A nanobody against an Actinomycetes peptidase domain protein

The target is the peptidase S24/S26A/S26B/S26C domain-containing protein from Actinomycetes: MRFFAARVSGPSMVPTLRSGDLILARRTTSARPGDVVVARFRSRPDLLVVKRVVRAEAGGWWLVSDNGLTSDDSRAYGVADVVGRVIARYWPSPRSVMRHKGTGVTEP

The starting binder is a nanobody, numbered sequentially along its chain: QVQLVESGGGSVQAGGSLRLSCAASGVTEDIFLMGWFRQAPGKQREFVAAIIVEDGEPYYADSVKGRFTITRDNAKNTMYLQMDSLKPEDTAVYYCNALVVTRGDRVKNYWGQGTQVTVSS

Structure prediction before any mutation:
């Protein structure tokens, strides 16, 4: 199967996603910086989480929460393995979930 | 362009049943998911049920779980919502939605015109 759906739990991706949102993801193990992903921290293999990719690290991915008030991400749990890339939120209303593209390093 | 036509709405007494249909036509892209939303007067539109086209996996709002069943006939590009044990709070306009994934994993949403469901005490 190329796609799957999931429910968001907890506030870590506010304002991008809120607890209870139904999201849609493409099944993949790869990602790019700025993608929103469904993943598992290697230190917490029993839990699926939704986080944003910062960078590749140690053969996996360094992830952060979008919610600036939370740090339940790689800062606490280290490297994660990606299960899927979030492409859309279907509930409460269908819309794309956008990758955060950096503008790149601009001159000083 | 995808066009969605709902049917099967109507009036029924509490405890009754209705079956909604949503037929998709003009499908030139793969529909990823089809779903039902509803809107009662003075309220926000709310999710009811959805079905993943590829594997038939259904998802339900808590308020309808166990009473409503979503199914799809892949050959006809038609989705159904069997609504059993209807309650007055199920009264709403029910909208069909289809979600298409396009290039770059972007999504397009298509909406039907809605069909009225009225459940009287």

All structures and binding effects described here come from computational prediction rather than measurement.

The first design carries F32Q in CDR1, and its predicted binding outperforms that of the starting nanobody. F32 lies against target F3 and L24, whereas the glutamine touches only F3. Nearby, binder I52 gains contact with target A5, and binder E54 settles against target R2 and hydrogen-bonds to the F3 backbone, although binder V107 leaves target A88. The benefit may therefore come from a better-seated CDR2. This design becomes the template, meaning the best design so far, on which new swaps are made.

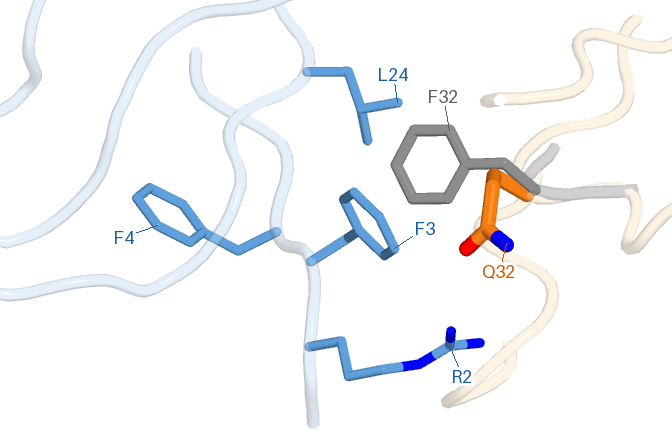
The F32Q swap, with the old side chain in gray, the new one in orange and target R2, F3, F4 and L24 in blue. Here and below, any dashes link polar atoms that lie close in one sampled model; the discussion ignores those that don't recur across predictions.

With D105S in CDR3, the binder is predicted to be looser than the template. The aspartate rests against target R26 and I87 and forms salt bridges with R26 and R85. Serine still hydrogen-bonds to these arginines but loses the packing, and its neutral hydroxyl is probably a poor substitute for a negative charge.

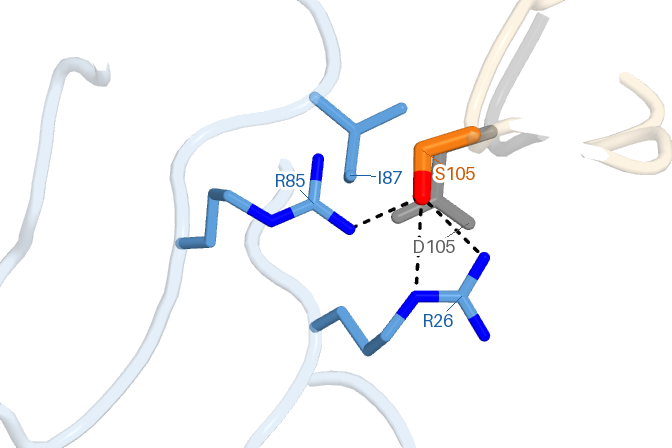
D105S beside target R26, R85 and I87.

For this binder, L33Y in CDR1 is predicted to hinder binding severely. Leucine touches target L24 and Y90, while tyrosine keeps only Y90. Binder G35 loses its backbone hydrogen bond to Y90, and binder F37 and F47 lose contact with that residue. Despite new contacts from binder I52 and L99, the larger ring appears to disturb the pocket around target Y90.

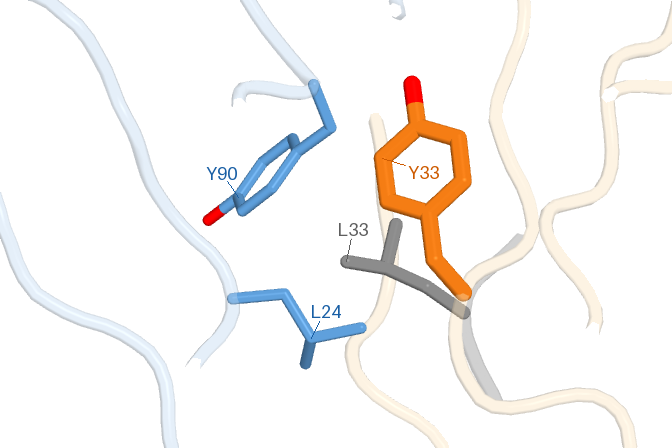
L33Y beside target L24 and Y90.

The L33R design also falls far short of the template in modelled binding. Arginine likewise keeps target Y90 and gives up L24. Binder G35 and F37 lose their interactions with Y90, and the backbone hydrogen bond between binder Y60 and target R7 disappears. A long, charged side chain seems as ill suited to this hydrophobic spot as a bulky aromatic one.

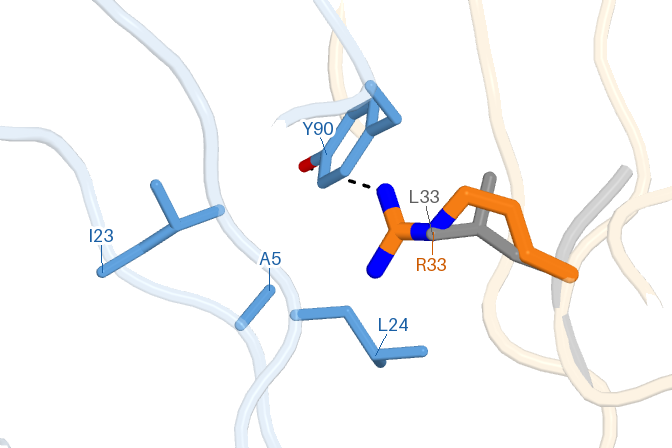
L33R among target A5, I23, L24 and Y90.

With E54G in CDR2, computed binding is on par with the template. The glutamate touches target M1 and R2, hydrogen-bonds to the backbone of R2 and F3, and pairs with the charge of R2. Glycine makes no lasting contact, and binder D30 also loses its salt bridge to R2. Either these interactions contribute little, or new packing of binder V107 against target I87 and A88 compensates. The template keeps E54.

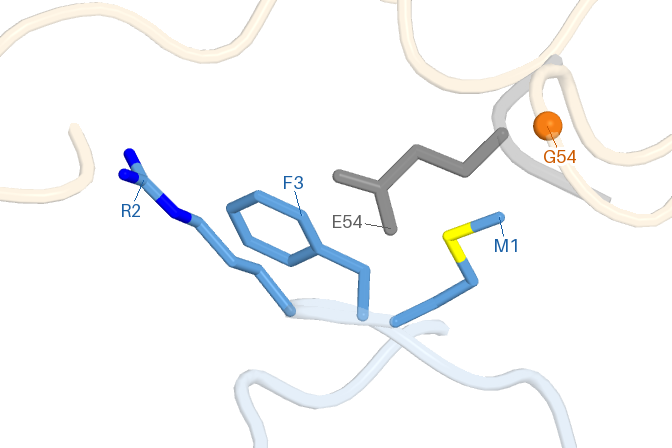
E54G near target M1, R2 and F3.

Together, L99Q and V101T in CDR3 are predicted to hinder binding greatly. In the template, L99 lies against target Y90, and V101 against target F3 and I87. The new design cannot be placed reliably on the target, so its contacts are unknown. Adding polarity at these hydrophobic sites is a plausible cause, but the comparison does not separate the swaps.

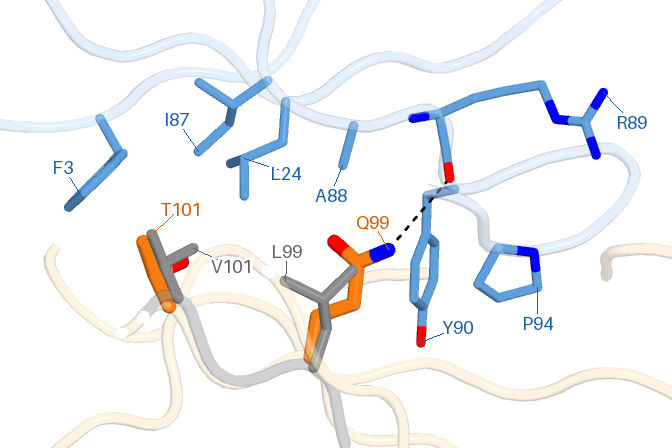
L99Q and V101T with nearby target residues, including F3, I87 and Y90.

The L99K design underperforms the template in predicted binding. Lysine still touches target Y90, as leucine does, but binder N97 loses its backbone hydrogen bond to Y90 and binder L33 parts from target L24. The hydrocarbon portion of lysine may imitate leucine while its charged tip unsettles the surroundings.

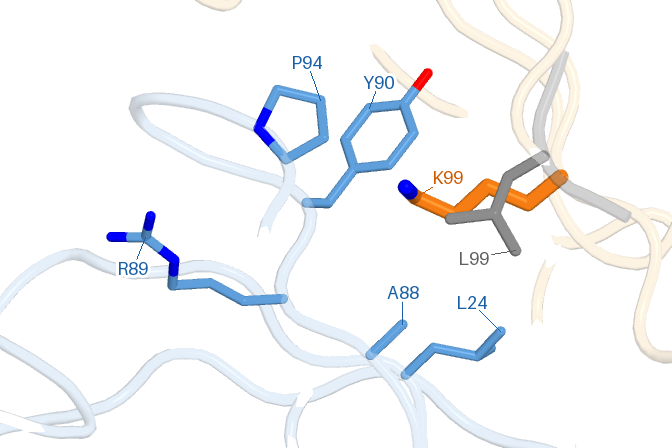
L99K among target L24, A88, R89, Y90 and P94.

With Y59F in CDR2 and V101T in CDR3, the binder is expected to be looser than the template. F59 preserves the packing against target A5 and L22 but lacks the hydroxyl that bonds to the A5 backbone. T101 retains target F3 and loses I87, and the salt bridge from binder E54 to target R2 also goes. On this design alone, either swap could be responsible.

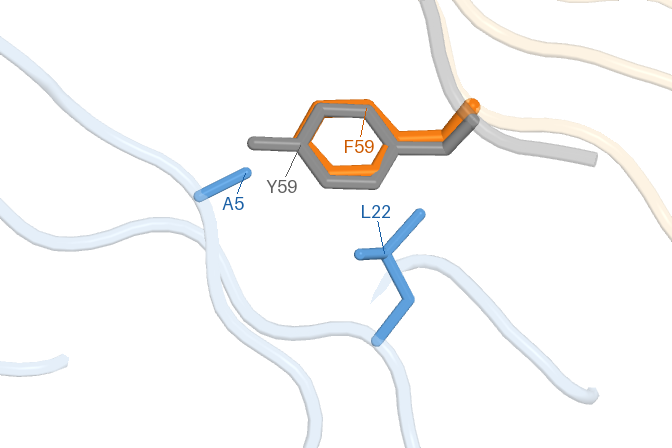
Y59F beside target A5 and L22.

The combination of E54Q in CDR2 and N109E in CDR3 hinders modelled binding severely. Q54 only grazes target M1, R2 and F3, and E109 scarcely reaches target P94, against which the asparagine rests. Binder Y60 also loses its backbone hydrogen bond to target R7. Since position 54 tolerates glycine, the new negative charge at 109 is the likelier cause, though it is not tested alone.

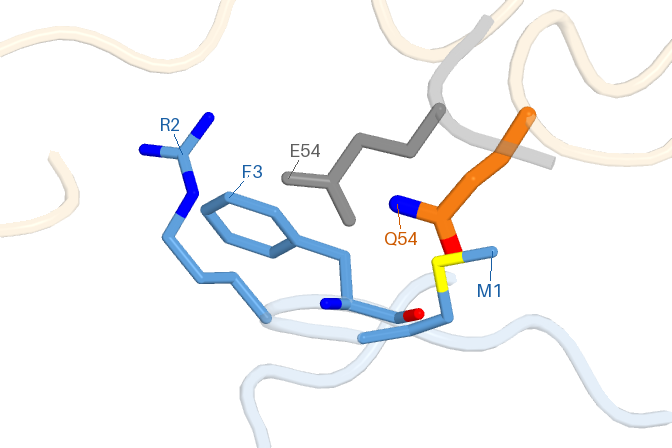
E54Q near target M1, R2 and F3.

Predicted binding of the design carrying only Y59F parallels that of the template, which stays unchanged. The ring still lies against target A5 and L22, and the lost hydrogen bond to the A5 backbone appears dispensable. This points to V101T as the liability in the earlier pairing with Y59F, perhaps because threonine puts a hydroxyl where target I87 favors a methyl group.

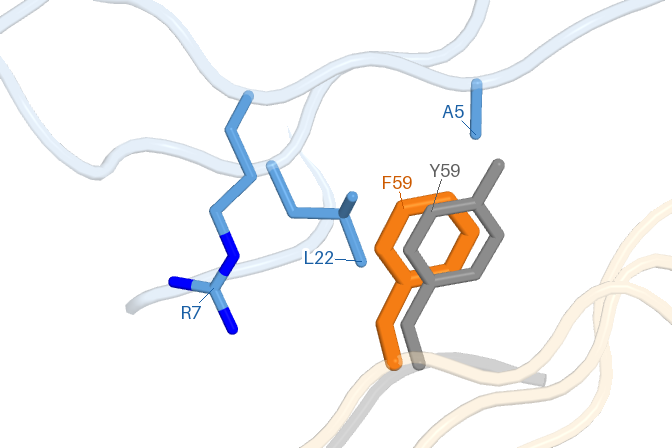
Y59F with target A5, R7 and L22.

With D30L in CDR1 and N109R in CDR3, the binder is computed to be looser than the template. L30 has no stable partner, and target R2 loses its salt bridges to binder positions 30 and 54. R109 keeps contact with target P94 and adds a hydrogen bond to its backbone, packing against target R95 and a salt bridge with target E107. These additions do not yield a net gain, and the cost cannot be assigned to either swap.

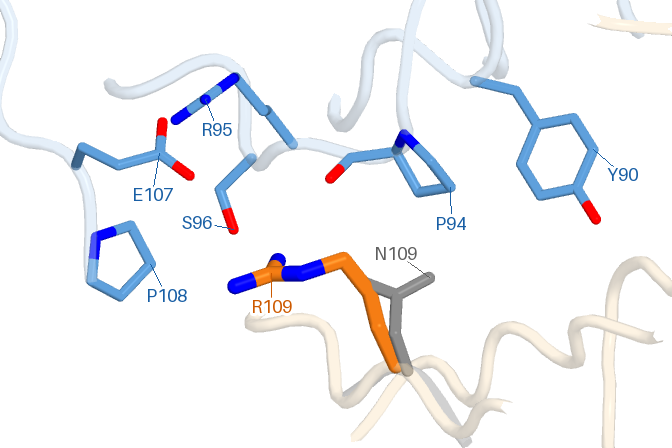
N109R with nearby target residues, including P94, R95 and E107.

For this binder, N97R with D105S, both in CDR3, is predicted to hinder binding greatly. N97 normally holds target Y90 through packing and through side-chain and backbone hydrogen bonds, while D105 pairs with target R26 and R85. No trustworthy bound arrangement emerges for the new design. The loss exceeds that of D105S alone, suggesting that arginine fits poorly beside Y90.

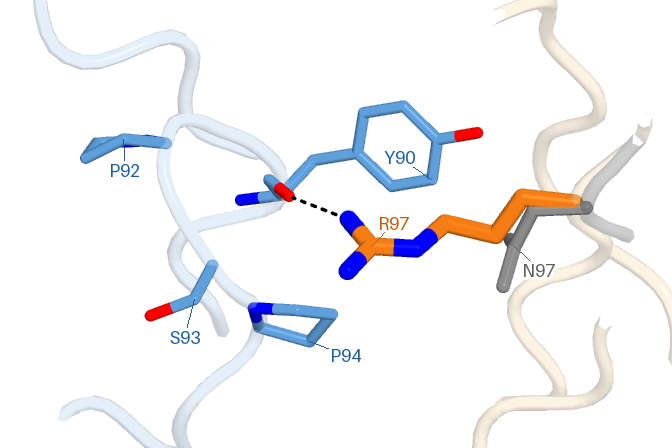
N97R beside target Y90, P92, S93 and P94.

The design with A50I in CDR2 underperforms the template in computed binding. Alanine touches target Y90, and isoleucine reaches target L22 as well. However, binder G35 loses its hydrogen bond to Y90, binder I52 leaves target A5, and binder E54 loses its bond to the target F3 backbone. The added bulk probably wedges neighboring contacts apart.

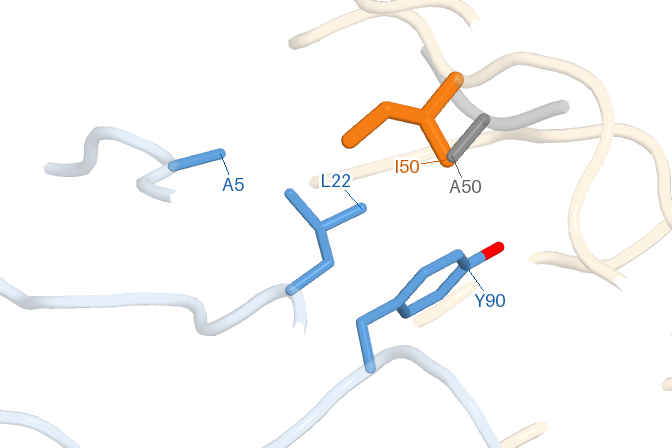
A50I among target A5, L22 and Y90.

With D105H, the binder is predicted to be looser than the template. Histidine touches and hydrogen-bonds to target R85, but it lacks the aspartate's salt bridges and its contacts with target R26 and I87. As with serine, a largely uncharged side chain seems an inadequate partner for this basic patch.

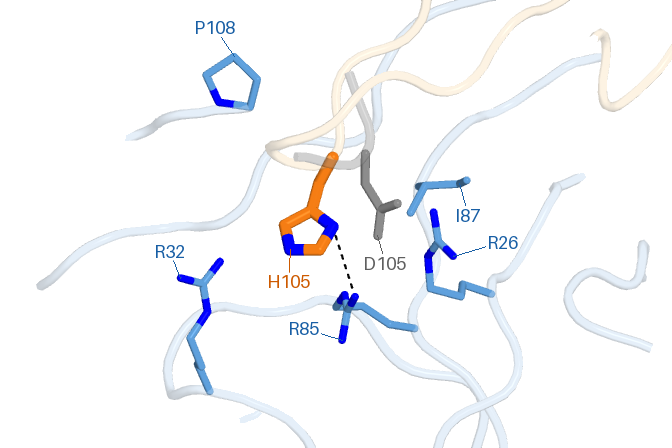
D105H with nearby target residues, including R26, R85 and I87.

Pairing L99Q with N109T hinders predicted binding. Both positions keep their partners, with Q99 against target Y90 and T109 against target P94. Elsewhere, binder V107 gains target I87 and A88, while binder D30 loses its salt bridge to target R2, binder I52 its contact with target A5, and binder E54 its hydrogen bond to target F3. These scattered changes do not reveal which swap is costly.

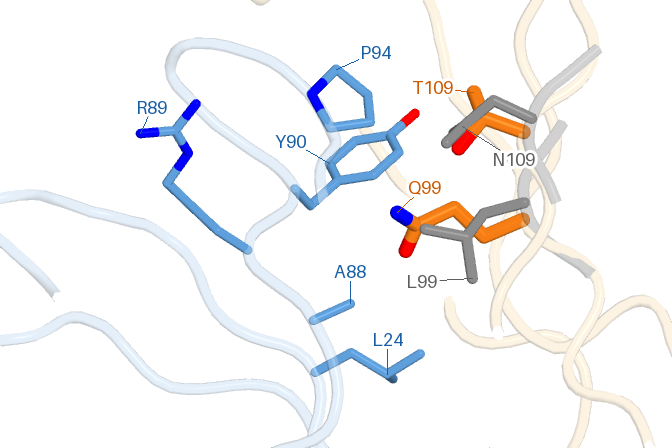
L99Q and N109T among target L24, A88, R89, Y90 and P94.

The design with N109T alone outperforms the template in predicted binding and becomes the new template. Threonine rests against target P94 as asparagine does, while binder V107 gains target A88 and binder D30 loses its salt bridge with target R2. The threonine methyl group may suit the proline ring, although the contacts do not clearly explain the gain. The result also implicates L99Q in the preceding loss.

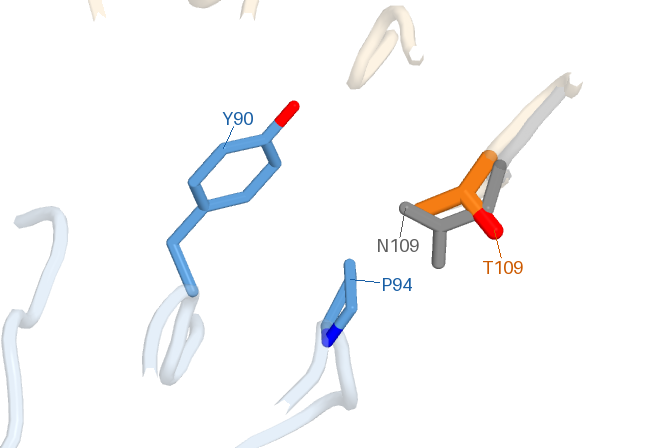
N109T beside target Y90 and P94.

With D105A, the binder is expected to be looser than this template. Alanine forms no salt bridges, loses target R26 and only brushes R85 and I87. A new contact between binder V107 and target S96 does not make up the difference. Serine, histidine and alanine all fall short here, which supports the inference that the negative charge matters.

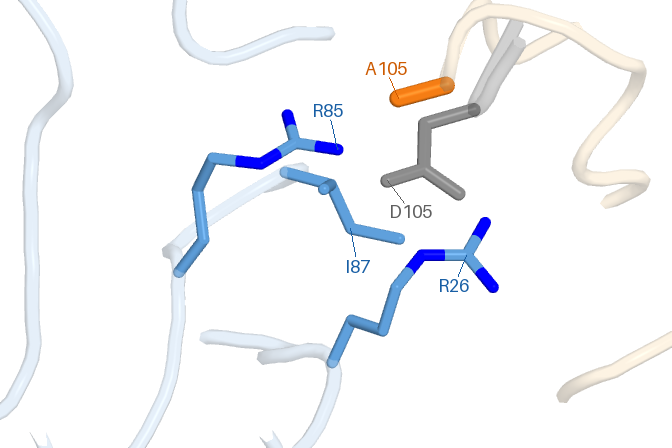
D105A beside target R26, R85 and I87.

For this binder, G35A in CDR1 with I52T in CDR2 is predicted to hinder binding. A35 presses against target Y90 in place of the glycine's backbone hydrogen bond, and T52 nearly loses the isoleucine's contact with target A5. Binder L33, F37 and F47 part from target L24, P94 and Y90, respectively. Even one methyl group may crowd the Y90 pocket, though I52T could also contribute.

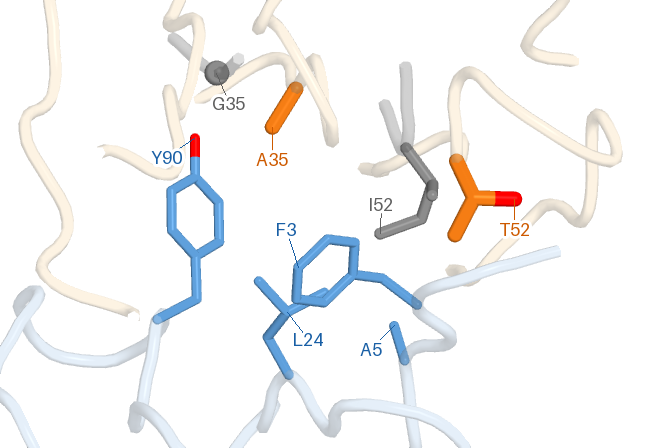
G35A and I52T among target F3, A5, L24 and Y90.

The design with L33I in CDR1 and V100T in CDR3 outperforms the template in modelled binding, and both swaps are kept. Isoleucine preserves the leucine's contacts with target L24 and Y90, whereas tyrosine and arginine lose L24. Binder position 100 has no persistent target contact before or after. Binder D30 regains its salt bridge with target R2, and binder V107 gains target S96. A better fit at 33 or an indirect effect on CDR3 could explain the gain, but neither swap is tested alone.

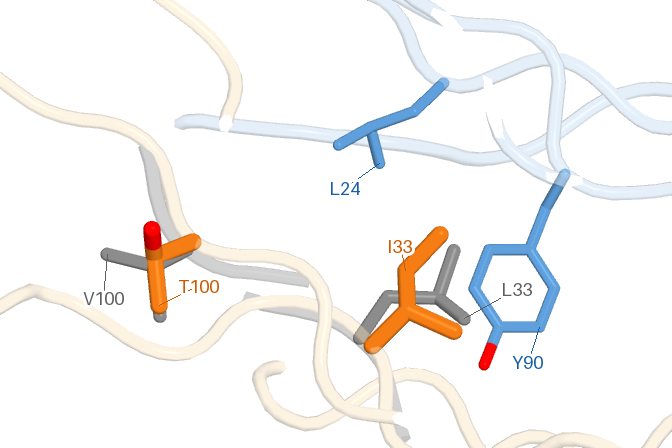
L33I and V100T with target L24 and Y90.

The best design overall carries F32Q, L33I, V100T and N109T. Its interface is modelled with confidence, and it is predicted to bind far better than the starting nanobody.

Its sequence is: QVQLVESGGGSVQAGGSLRLSCAASGVTEDIQIMGWFRQAPGKQREFVAAIIVEDGEPYYADSVKGRFTITRDNAKNTMYLQMDSLKPEDTAVYYCNALTVTRGDRVKTYWGQGTQVTVSS

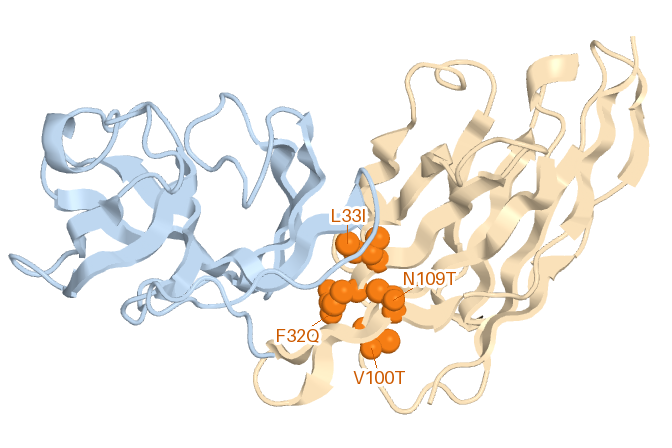
The whole final complex, with the target in pale blue, the binder in pale orange and the side chains that differ from the start as orange spheres.

Taken together, the predictions favor a binder that encloses target Y90 closely without crowding it. Binder I33, G35, F37, F47, A50, N97 and L99 form this pocket. The preferred pattern is a branched aliphatic residue at 33 that also reaches target L24, small residues at 35 and 50, asparagine for hydrogen bonding at 97, and leucine at 99, alongside the unvaried aromatic rings at 37 and 47. Added bulk or charge around the pocket is best avoided, as is a polar side chain at 99.

Beyond the pocket, the predictions favor aspartate at binder position 105, facing target R26 and R85, and a hydrophobic residue at 101, against target F3 and I87. Glutamine is preferred to phenylalanine at binder position 32, and threonine to asparagine at 109, beside target P94. Designs with a charge at 109 fare worse, although each carries a second swap. Either tyrosine or phenylalanine serves at binder position 59, and position 54 tolerates the loss of its side chain. Extra contacts alone are a poor guide to predicted affinity, since a larger side chain can reach new partners while the design as a whole loses ground.